Scientist: The target is the probable endolytic peptidoglycan transglycosylase RlpA from Moorena.

Target sequence: MLIGYASSLNKSSASAQTWQPLTVPMLASRRRVRWSVRGVASWYGSAFHGRRTASGERFNQYALTAAHRTLQFGTRVKVTNLRNGRSVIVRINDRGPNVRGRMIDLSRGAARIIGLVRSGTGPVHIEILY

Starting minibinder: VYSEAFNRKLERRFRRRLRELRRQGLSIRETMRTLHEEAAASGEDGEDGAFLRRFFEAGAKAASESEAEDFAEAYERLD

A model of the two together, with the target as the first chain:
């Protein structure tokens, strides 16, 4: 049930498929998941806007970025708000949060997209993308 | 202080424009740049208008086409 079956599925001869509007390899490469986890997200905004992040990049609260303790800068992460099902893809450009029980801090822009701003924090599903 | 949803009229206007520009064949980066310019010219001074101007600007300046697509996808999916 393990590697052999899954490998066959992932490598199935898709050459027999001729789907014009959708190219599975291109869609798959954009959304290919390394691993996923559930956790708590929060966000940060105007107090940090324009300051340099840990990556050296200036924090732009309107951009789609996030802080994470250990993910390599430039990593793309899909964050889904579990209360409403909304999602956004962010790029890691900063370090933190250093608060126990917090996994990721979103830019204000990303938080607004997924409806997290008013609540301040919330449960999320995080998918680390290739 | 901030609403979870954008101003409904403003949201519908720019979501419609995003879809129109994409149908015209503009690249994602050109689309975001055009939306930034239109938001800047709109005269909308409220919190949502200021946010959209900056959001579209950030999308237009994204480091790659893939990142610019993330901005467009995020906005297109707003409820």
């Amino acid at each position: 049930m393990l590697i052999g079956y899954a490998s066959s599925l992932n490598k199935s001869s898709a050459s027999a498929q001729t789907w014009q509007p959708l190219t599975v390899p291109m869609l798959a490469s954009r959304r290919r998941v390394r691993w996923s986890v559930r956790g708590v997200a929060s966000w940060y905004g105007s107090a940090f806007h324009g300051r340099r992040t840990a990556s050296g990049e200036r924090f732009n609260q309107y951009a789609l970025t996030a802080a994470h303790r250990t993910l390599q800068f430039g990593t793309r992460v899909k964050v889904t708000n579990l209360r409403n099902g909304r999602s956004v893809i962010v790029r890691i450009n900063d370090r933190g949060p250093n608060v126990r029980g917090r996994m990721i801090d979103l830019s204000r822009g990303a938080a607004r997209i997924i409806g997290l701003v008013r609540s301040g924090t919330g449960p999320v599903h995080i998918e680390i993308l290739y | 202080v901030y609403s979870e949803a954008f101003n409904r009229k403003l949201e519908r206007r720019f979501r419609r424009r995003l879809r129109e520009l994409r149908r015209q064949g503009l690249s994602i980066r050109e689309t975001m740049r055009t939306l930034h310019e239109e938001a800047a010219a709109s005269g909308e001074d409220g919190e949502d208008g200021a946010f959209l101007r900056r959001f579209f600007e950030a999308g237009a300046k994204a480091a790659s086409e893939s990142e610019a697509e993330d901005f467009a996808e995020a906005y297109e999916r707003l409820d």

Colleague: All structures and binding outcomes here are computed predictions, with no experimental measurements behind them.

Scientist: Is the target bound less tightly after changing the binder's Ala50 to Glu?

Colleague: No, the prediction is tighter binding. Ala50, in helix 3, has no steady contact, whereas the longer glutamate can accept a hydrogen bond from the target's Tyr62. That new bond probably explains the gain, and Glu50 enters the parent sequence on which subsequent steps build.

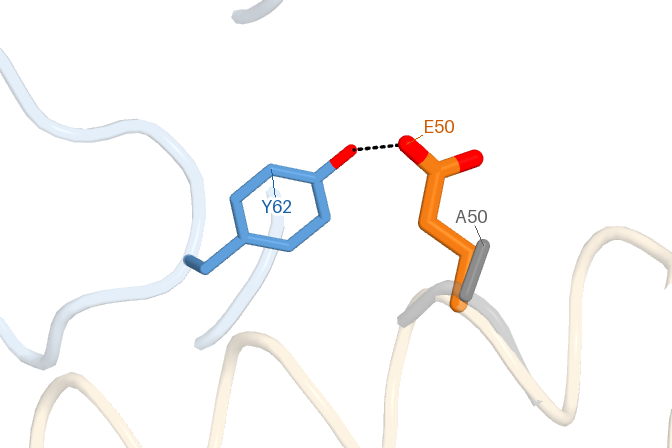
Ala50 to Glu beside target Tyr62, with the old side chain gray, the new one orange and target residues blue. These views use one predicted model apiece and draw its polar contacts as dashes; the text counts only contacts that most of the models share.

Scientist: What is the expected outcome of Arg54 to Trp relative to that parent sequence?

Colleague: Binding is likely impaired. Arg54, also in helix 3, lies against the target's Tyr62. Tryptophan touches target His49 and Asn60 as well, and binder Glu50 settles against Tyr62. These added contacts do not explain the setback. Arg54 stays.

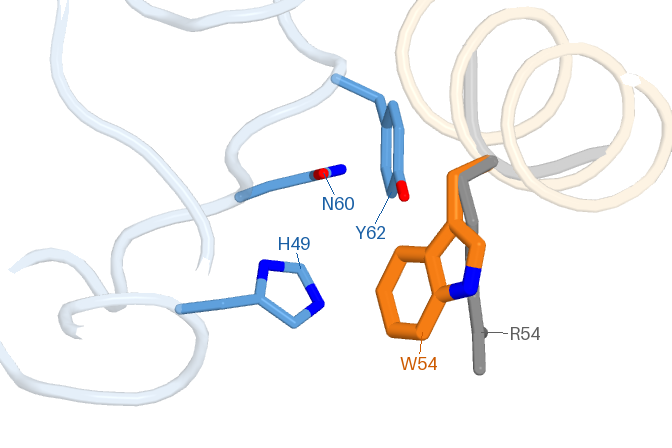
Arg54 to Trp near target His49, Asn60 and Tyr62, with the old binder overlaid on the new pose.

Scientist: Is Phe51 to Gln better, worse or the same for binding?

Colleague: Far worse in the prediction, so it is dropped. The Phe51 ring extends from helix 3 to rest against the target's Arg112. With glutamine, the binder cannot be placed reliably. A flexible polar amide is probably a poor replacement for a broad aromatic face beside arginine.

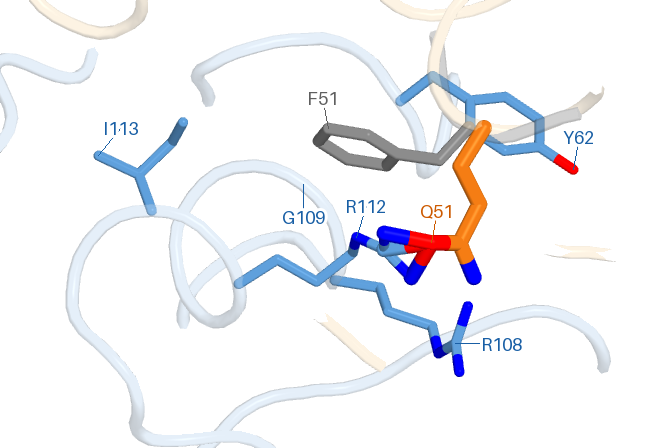
Phe51 to Gln among target Tyr62, Arg108, Gly109, Arg112 and Ile113.

Scientist: Does Phe51 to Trp loosen binding?

Colleague: No, modelled binding is about equally tight. Tryptophan keeps the contact with target Arg112 and also meets Tyr62 and Ile113, while binder Arg77 comes near the similarly charged target Lys78. Either aromatic ring seems to suit this site, and the parent sequence keeps Phe51.

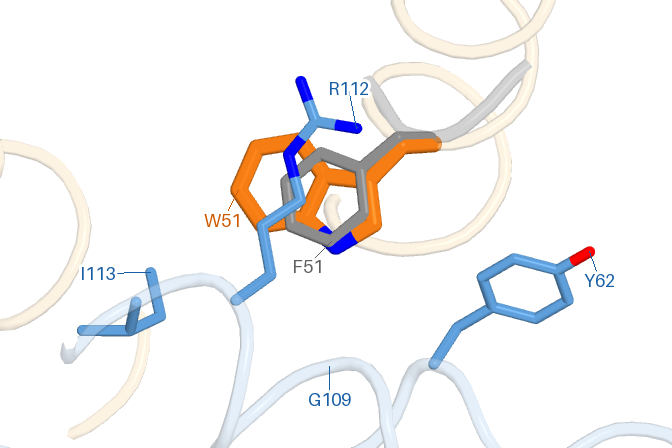
Phe51 to Trp with target Tyr62, Gly109, Arg112 and Ile113.

Scientist: Give me the expected outcome of Arg54 to Val.

Colleague: Binding is likely much impaired, and valine is not kept. Where arginine leans on target Tyr62, this variant has no dependable bound arrangement. Valine is short and branches near the backbone, so it may both fall short of the ring and destabilize helix 3.

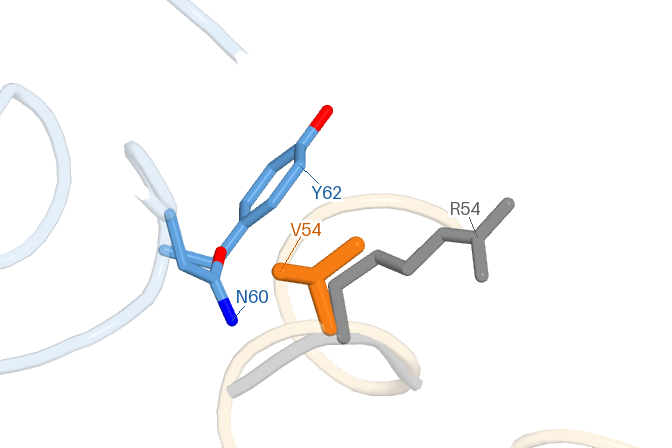
Arg54 to Val near target Asn60 and Tyr62, with the variant overlaid on the earlier pose.

Scientist: How does Ser66 to Tyr together with Asp70 to Leu compare with the parent sequence?

Colleague: Predicted binding is worse. In helix 4, Ser66 only grazes target Arg76, while tyrosine lies against Leu27, Arg30 and Arg76. Leu70 preserves the aspartate's contact with target Ile89 but loses its salt bridge to Arg76. That loss may outweigh the added packing, though the two effects are not separated. Neither substitution is kept.

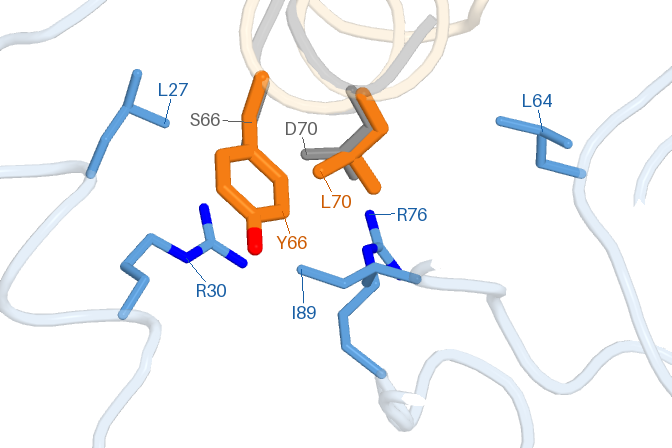
Ser66 to Tyr and Asp70 to Leu near target Leu27, Arg30, Arg76 and Ile89, with the old binder overlaid on the new pose.

Scientist: Is the target held less tightly after Asp48 to Glu plus Phe71 to Asp?

Colleague: Yes, far less tightly by prediction, and the pair is discarded. In the parent sequence, Asp48 forms a salt bridge with target Arg112, and Phe71 in helix 4 covers target Ala63 and Leu64. No convincing complex emerges for the variant. Putting a charge against that nonpolar patch is plausibly costly.

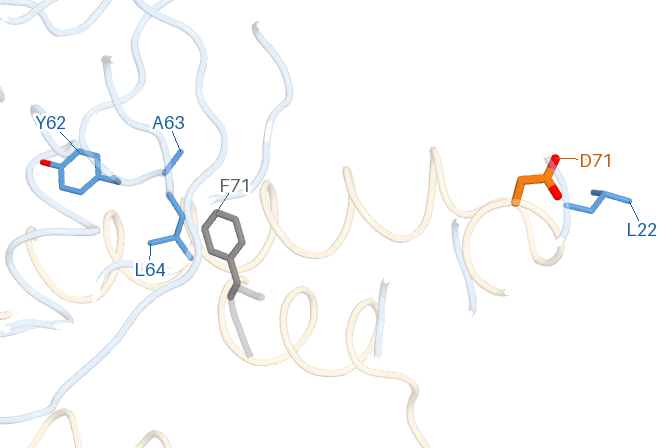
Phe71 to Asp near target Leu22, Tyr62, Ala63 and Leu64, with the variant overlaid on the earlier pose.

Scientist: What is expected from Glu67 to Thr?

Colleague: Binding is likely impaired. Glu67, in helix 4, lies along the target's Arg91 and forms a salt bridge with it. Short, neutral threonine hardly reaches that arginine, and binder Glu50 also loses its hydrogen bond to target Tyr62. Charge and reach probably matter here, and Glu67 stays.

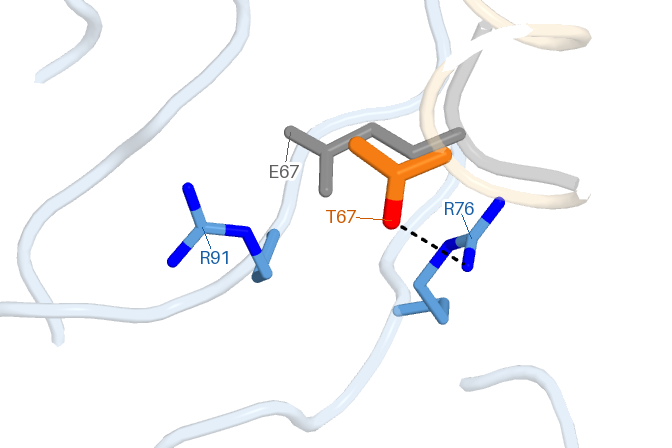
Glu67 to Thr with target Arg76 and Arg91.

Scientist: Is changing the binder's Ala63 to Ser better, worse or the same?

Colleague: About the same in predicted binding. This loop alanine has no lasting target contact, and serine merely brushes target Arg91, apparently too lightly to matter. The parent sequence is unchanged.

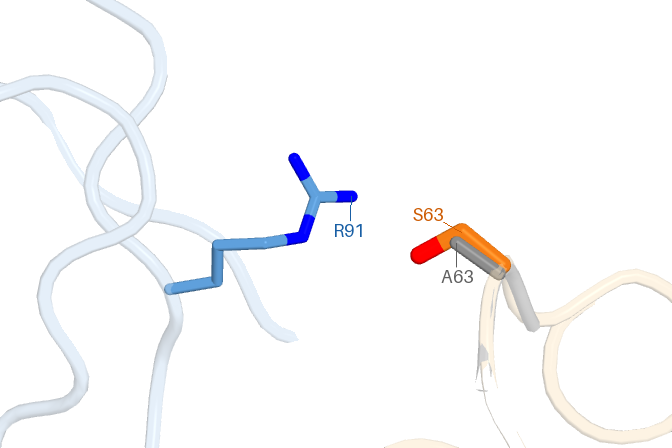
Binder Ala63 to Ser beside target Arg91.

Scientist: Does Asp48 to Glu alone weaken binding?

Colleague: No, computed binding is about as tight. The salt bridge from helix 3 to target Arg112 fades to a glancing contact, so it appears dispensable. This also points to Phe71 to Asp as the main problem in the earlier pair. Asp48 remains.

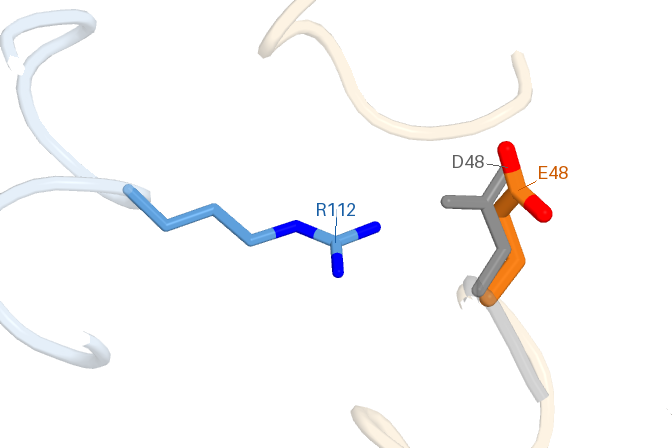
Asp48 to Glu beside target Arg112.

Scientist: Report the expected outcome of Leu78 to Ile.

Colleague: Binding is likely comparable. From the loop at the binder's end, either side chain rests against target Ile113. Their matching size and nonpolar character probably make them interchangeable here. Leu78 is retained.

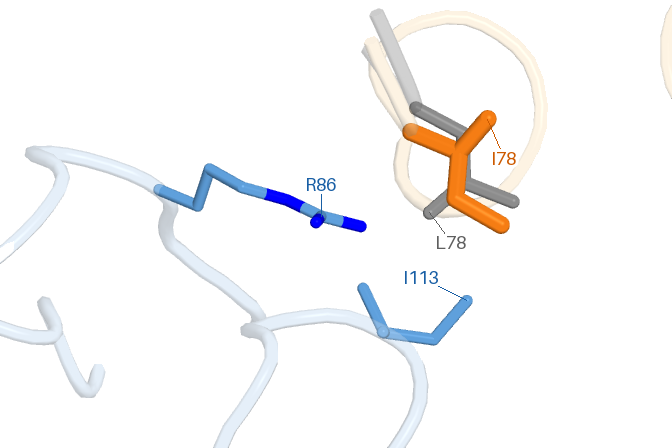
Leu78 to Ile with target Arg86 and Ile113.

Scientist: Where does Asp70 to Val with Phe71 to Met stand against the parent sequence?

Colleague: It is predicted to bind far worse. Val70 loses the salt bridge to target Arg76 and only skims that residue, Leu64 and Ile89. Met71 keeps contact with target Leu64 but not Ala63.

Elsewhere, binder Ala58 shifts from target Ala63 to Tyr62, Glu50 loses its hydrogen bond, and Glu67 no longer lies along target Arg91. This suggests a disturbance across both helices that cannot be assigned to either substitution alone. Both are dropped.

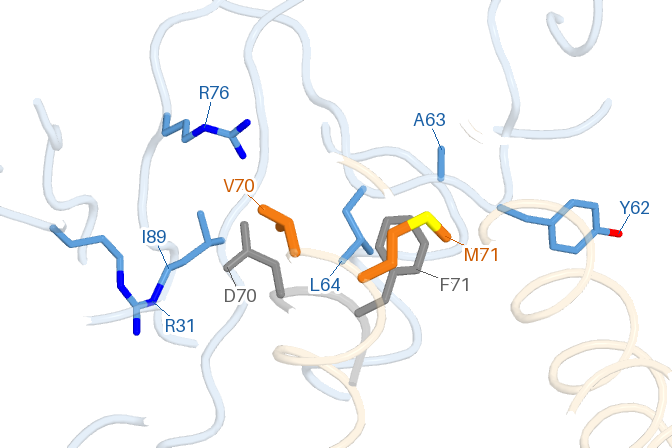
Asp70 to Val and Phe71 to Met near target Ala63, Leu64, Arg76 and Ile89.

Scientist: Is binding looser after Ala58 to Leu?

Colleague: Yes, it is expected to be much looser. Ala58, in helix 3, sits against the target's Ala63. Leucine touches target Tyr62 too, but binder Glu67 loses its packing against target Arg91. The extra bulk may wedge apart surfaces that a methyl group lets meet. Ala58 stays.

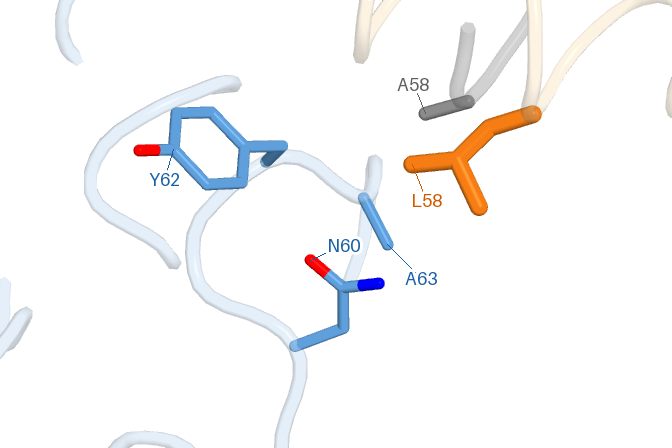
Ala58 to Leu with target Asn60, Tyr62 and Ala63.

Scientist: What is the forecast for Glu73 to Asp?

Colleague: Likely comparable binding. Glu73, in helix 4, forms a salt bridge with target Arg31, while the shorter aspartate has no steady partner. That bridge seems to contribute little, though the negative charge is still present. The parent sequence keeps Glu73.

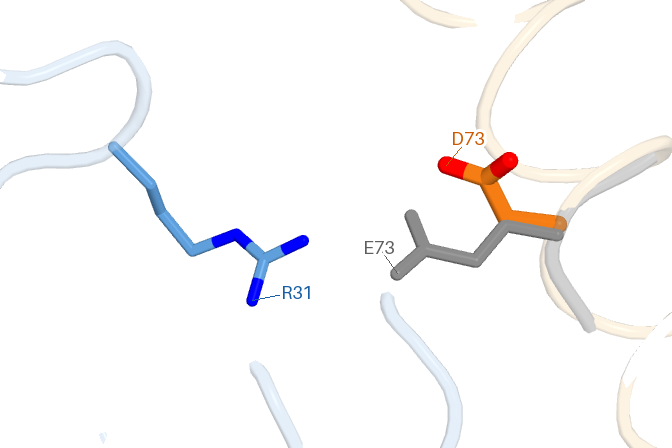
Glu73 to Asp beside target Arg31.

Scientist: Is Asp48 to Pro with Phe55 to Trp better, worse or the same?

Colleague: Far worse by prediction, so neither carries forward. In helix 3, Asp48 pairs with target Arg112 and Phe55 nestles against target Leu64 and Ile113. The variant's placement is uncertain. Proline may distort the helix, or tryptophan may crowd the nonpolar patch, but this step cannot distinguish the two.

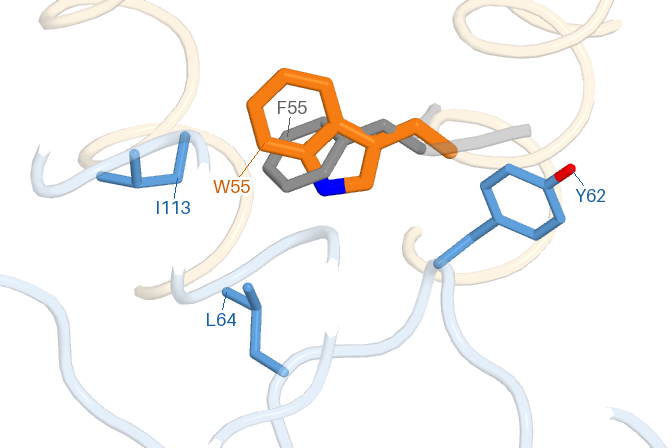
Phe55 to Trp with target Tyr62, Leu64 and Ile113.

Scientist: Do Glu67 to Asp and Asp70 to Trp together weaken binding?

Colleague: Yes, modelled binding is far weaker. The original residues form salt bridges with target Arg91 and Arg76, respectively, and the variant yields no trustworthy complex. Shortening one acid and replacing the other with a bulky ring may undo the charge pairing along helix 4. Neither is adopted.

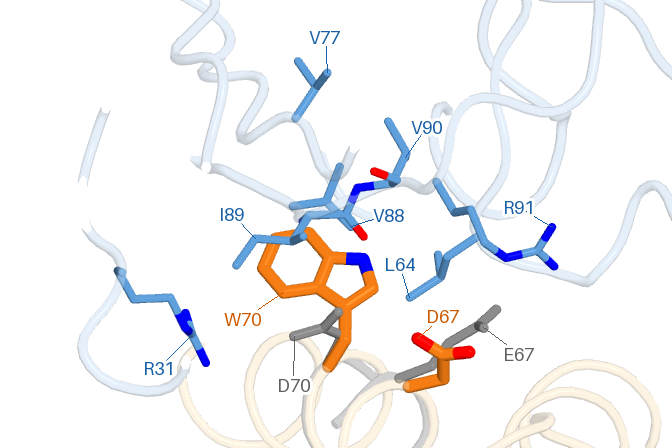
Glu67 to Asp and Asp70 to Trp near target Arg31, Leu64, Ile89 and Arg91, with the variant overlaid on the earlier pose.

Scientist: Give me the expected result of Glu50 to Leu plus Glu67 to Gly.

Colleague: Binding is likely severely impaired, with no reliable bound structure. Leucine cannot reproduce the hydrogen bond to target Tyr62, nor glycine the salt bridge to target Arg91, and glycine may also loosen helix 4. Either substitution could contribute, and both glutamates stay.

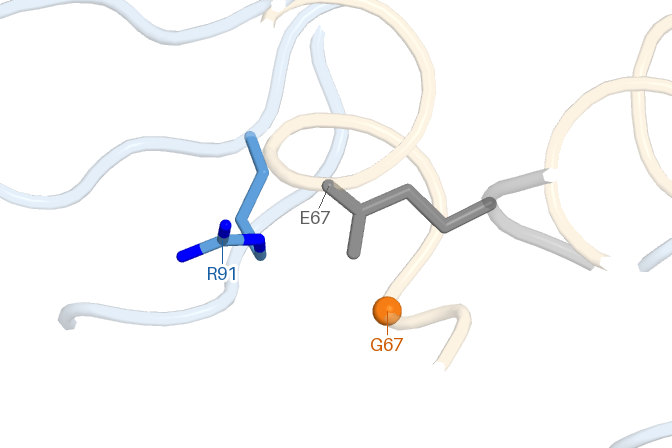
Glu67 to Gly beside target Arg91, with the variant overlaid on the earlier pose.

Scientist: How does Phe6 to Arg combined with Ala58 to Arg compare?

Colleague: Computed binding is far worse. Phe6, in helix 1, touches target Arg112, whereas Arg6 has no steady contact, although binder Asn7 gains a hydrogen bond to Arg112. Arg58 spreads beyond target Ala63 to Asn60 and Tyr62, and binder Glu67 again loses its packing against target Arg91. The resemblance to Leu58 suggests crowding, but Arg6 may share the blame. The pair is dropped.

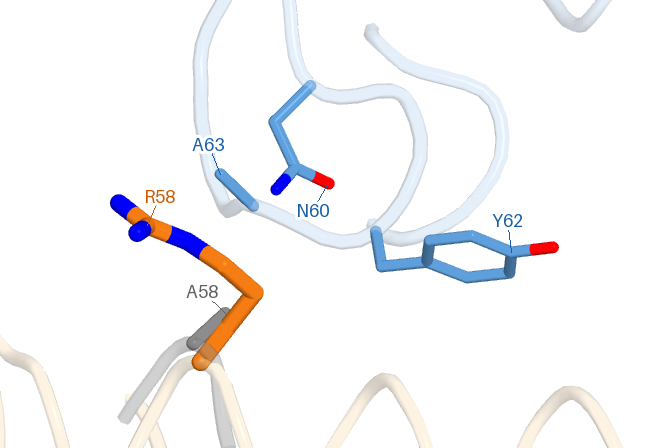
Ala58 to Arg with target Asn60, Tyr62 and Ala63.

Scientist: Is the target bound less tightly after Arg54 to Leu and Phe71 to Tyr?

Colleague: No, more tightly according to the prediction, and both are kept. Leu54 maintains the contact with target Tyr62, and its backbone hydrogen bonds to target Asn60. Tyr71 still covers target Ala63 and Leu64 while adding a hydrogen bond to the Leu64 backbone.

Binder Glu47 and Ser66 gain hydrogen bonds to target Tyr62 and Arg76, respectively. Glu50 trades its hydrogen bond with Tyr62 for packing, and Phe55 loses touch with target Ile113. Leucine suits a helix better than valine, and tyrosine adds a hydroxyl while preserving the ring. Both features may help, but neither substitution can be credited alone.

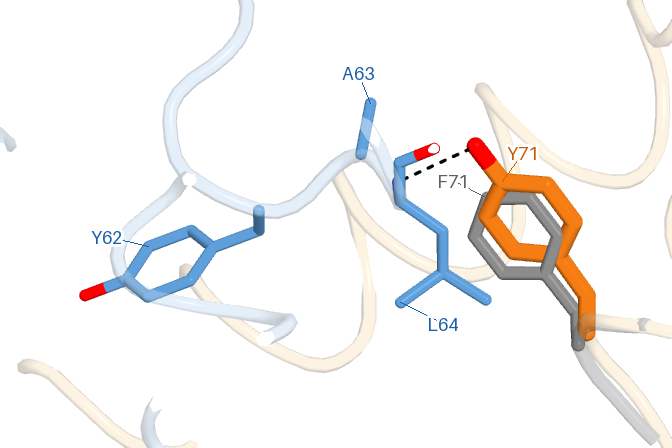
Phe71 to Tyr with target Tyr62, Ala63 and Leu64.

Scientist: Which design ranks best overall?

Colleague: The one combining Ala50 to Glu, Arg54 to Leu and Phe71 to Tyr. It is predicted to bind far better than the start, with a confidently modelled interface.

Its sequence: VYSEAFNRKLERRFRRRLRELRRQGLSIRETMRTLHEEAAASGEDGEDGEFLRLFFEAGAKAASESEAEDYAEAYERLD

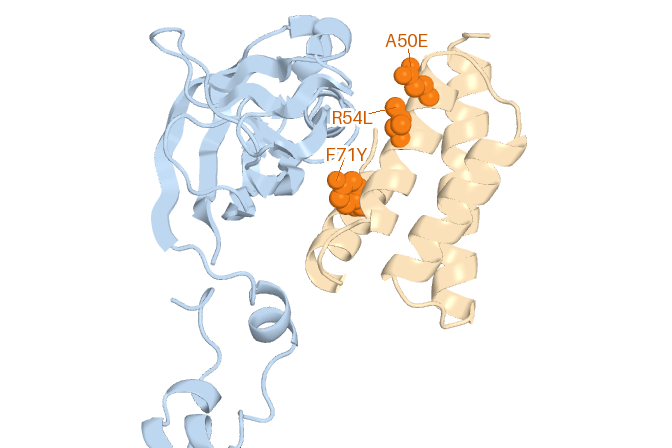
The final complex, with the target pale blue, the binder pale orange and the side chains that differ from the start as orange spheres.

Scientist: What does this target want from a binder?

Colleague: The predictions favor helices 3 and 4 covering target Tyr62, Ala63, Leu64 and Ile113, with acids facing the surrounding arginines. On helix 3, that means an aromatic ring at 51 against target Arg112, a small alanine at 58, and glutamate at 50 beside target Tyr62. Phe55 covers target Leu64, though its contribution is not isolated.

On helix 4, they favor Glu67 paired with target Arg91, probably Asp70 paired with target Arg76, and an aromatic ring at 71, with the best result coming from Tyr71 alongside Leu54. Binder positions 48, 63, 73 and 78 tolerate conservative substitutions.

The predictions argue against bulk at 58, glutamine at 51, valine or tryptophan at 54, a negative charge at 71, and removing the acid at 67 or, less certainly, at 70. A larger side chain that touches more of this target does not necessarily improve predicted binding.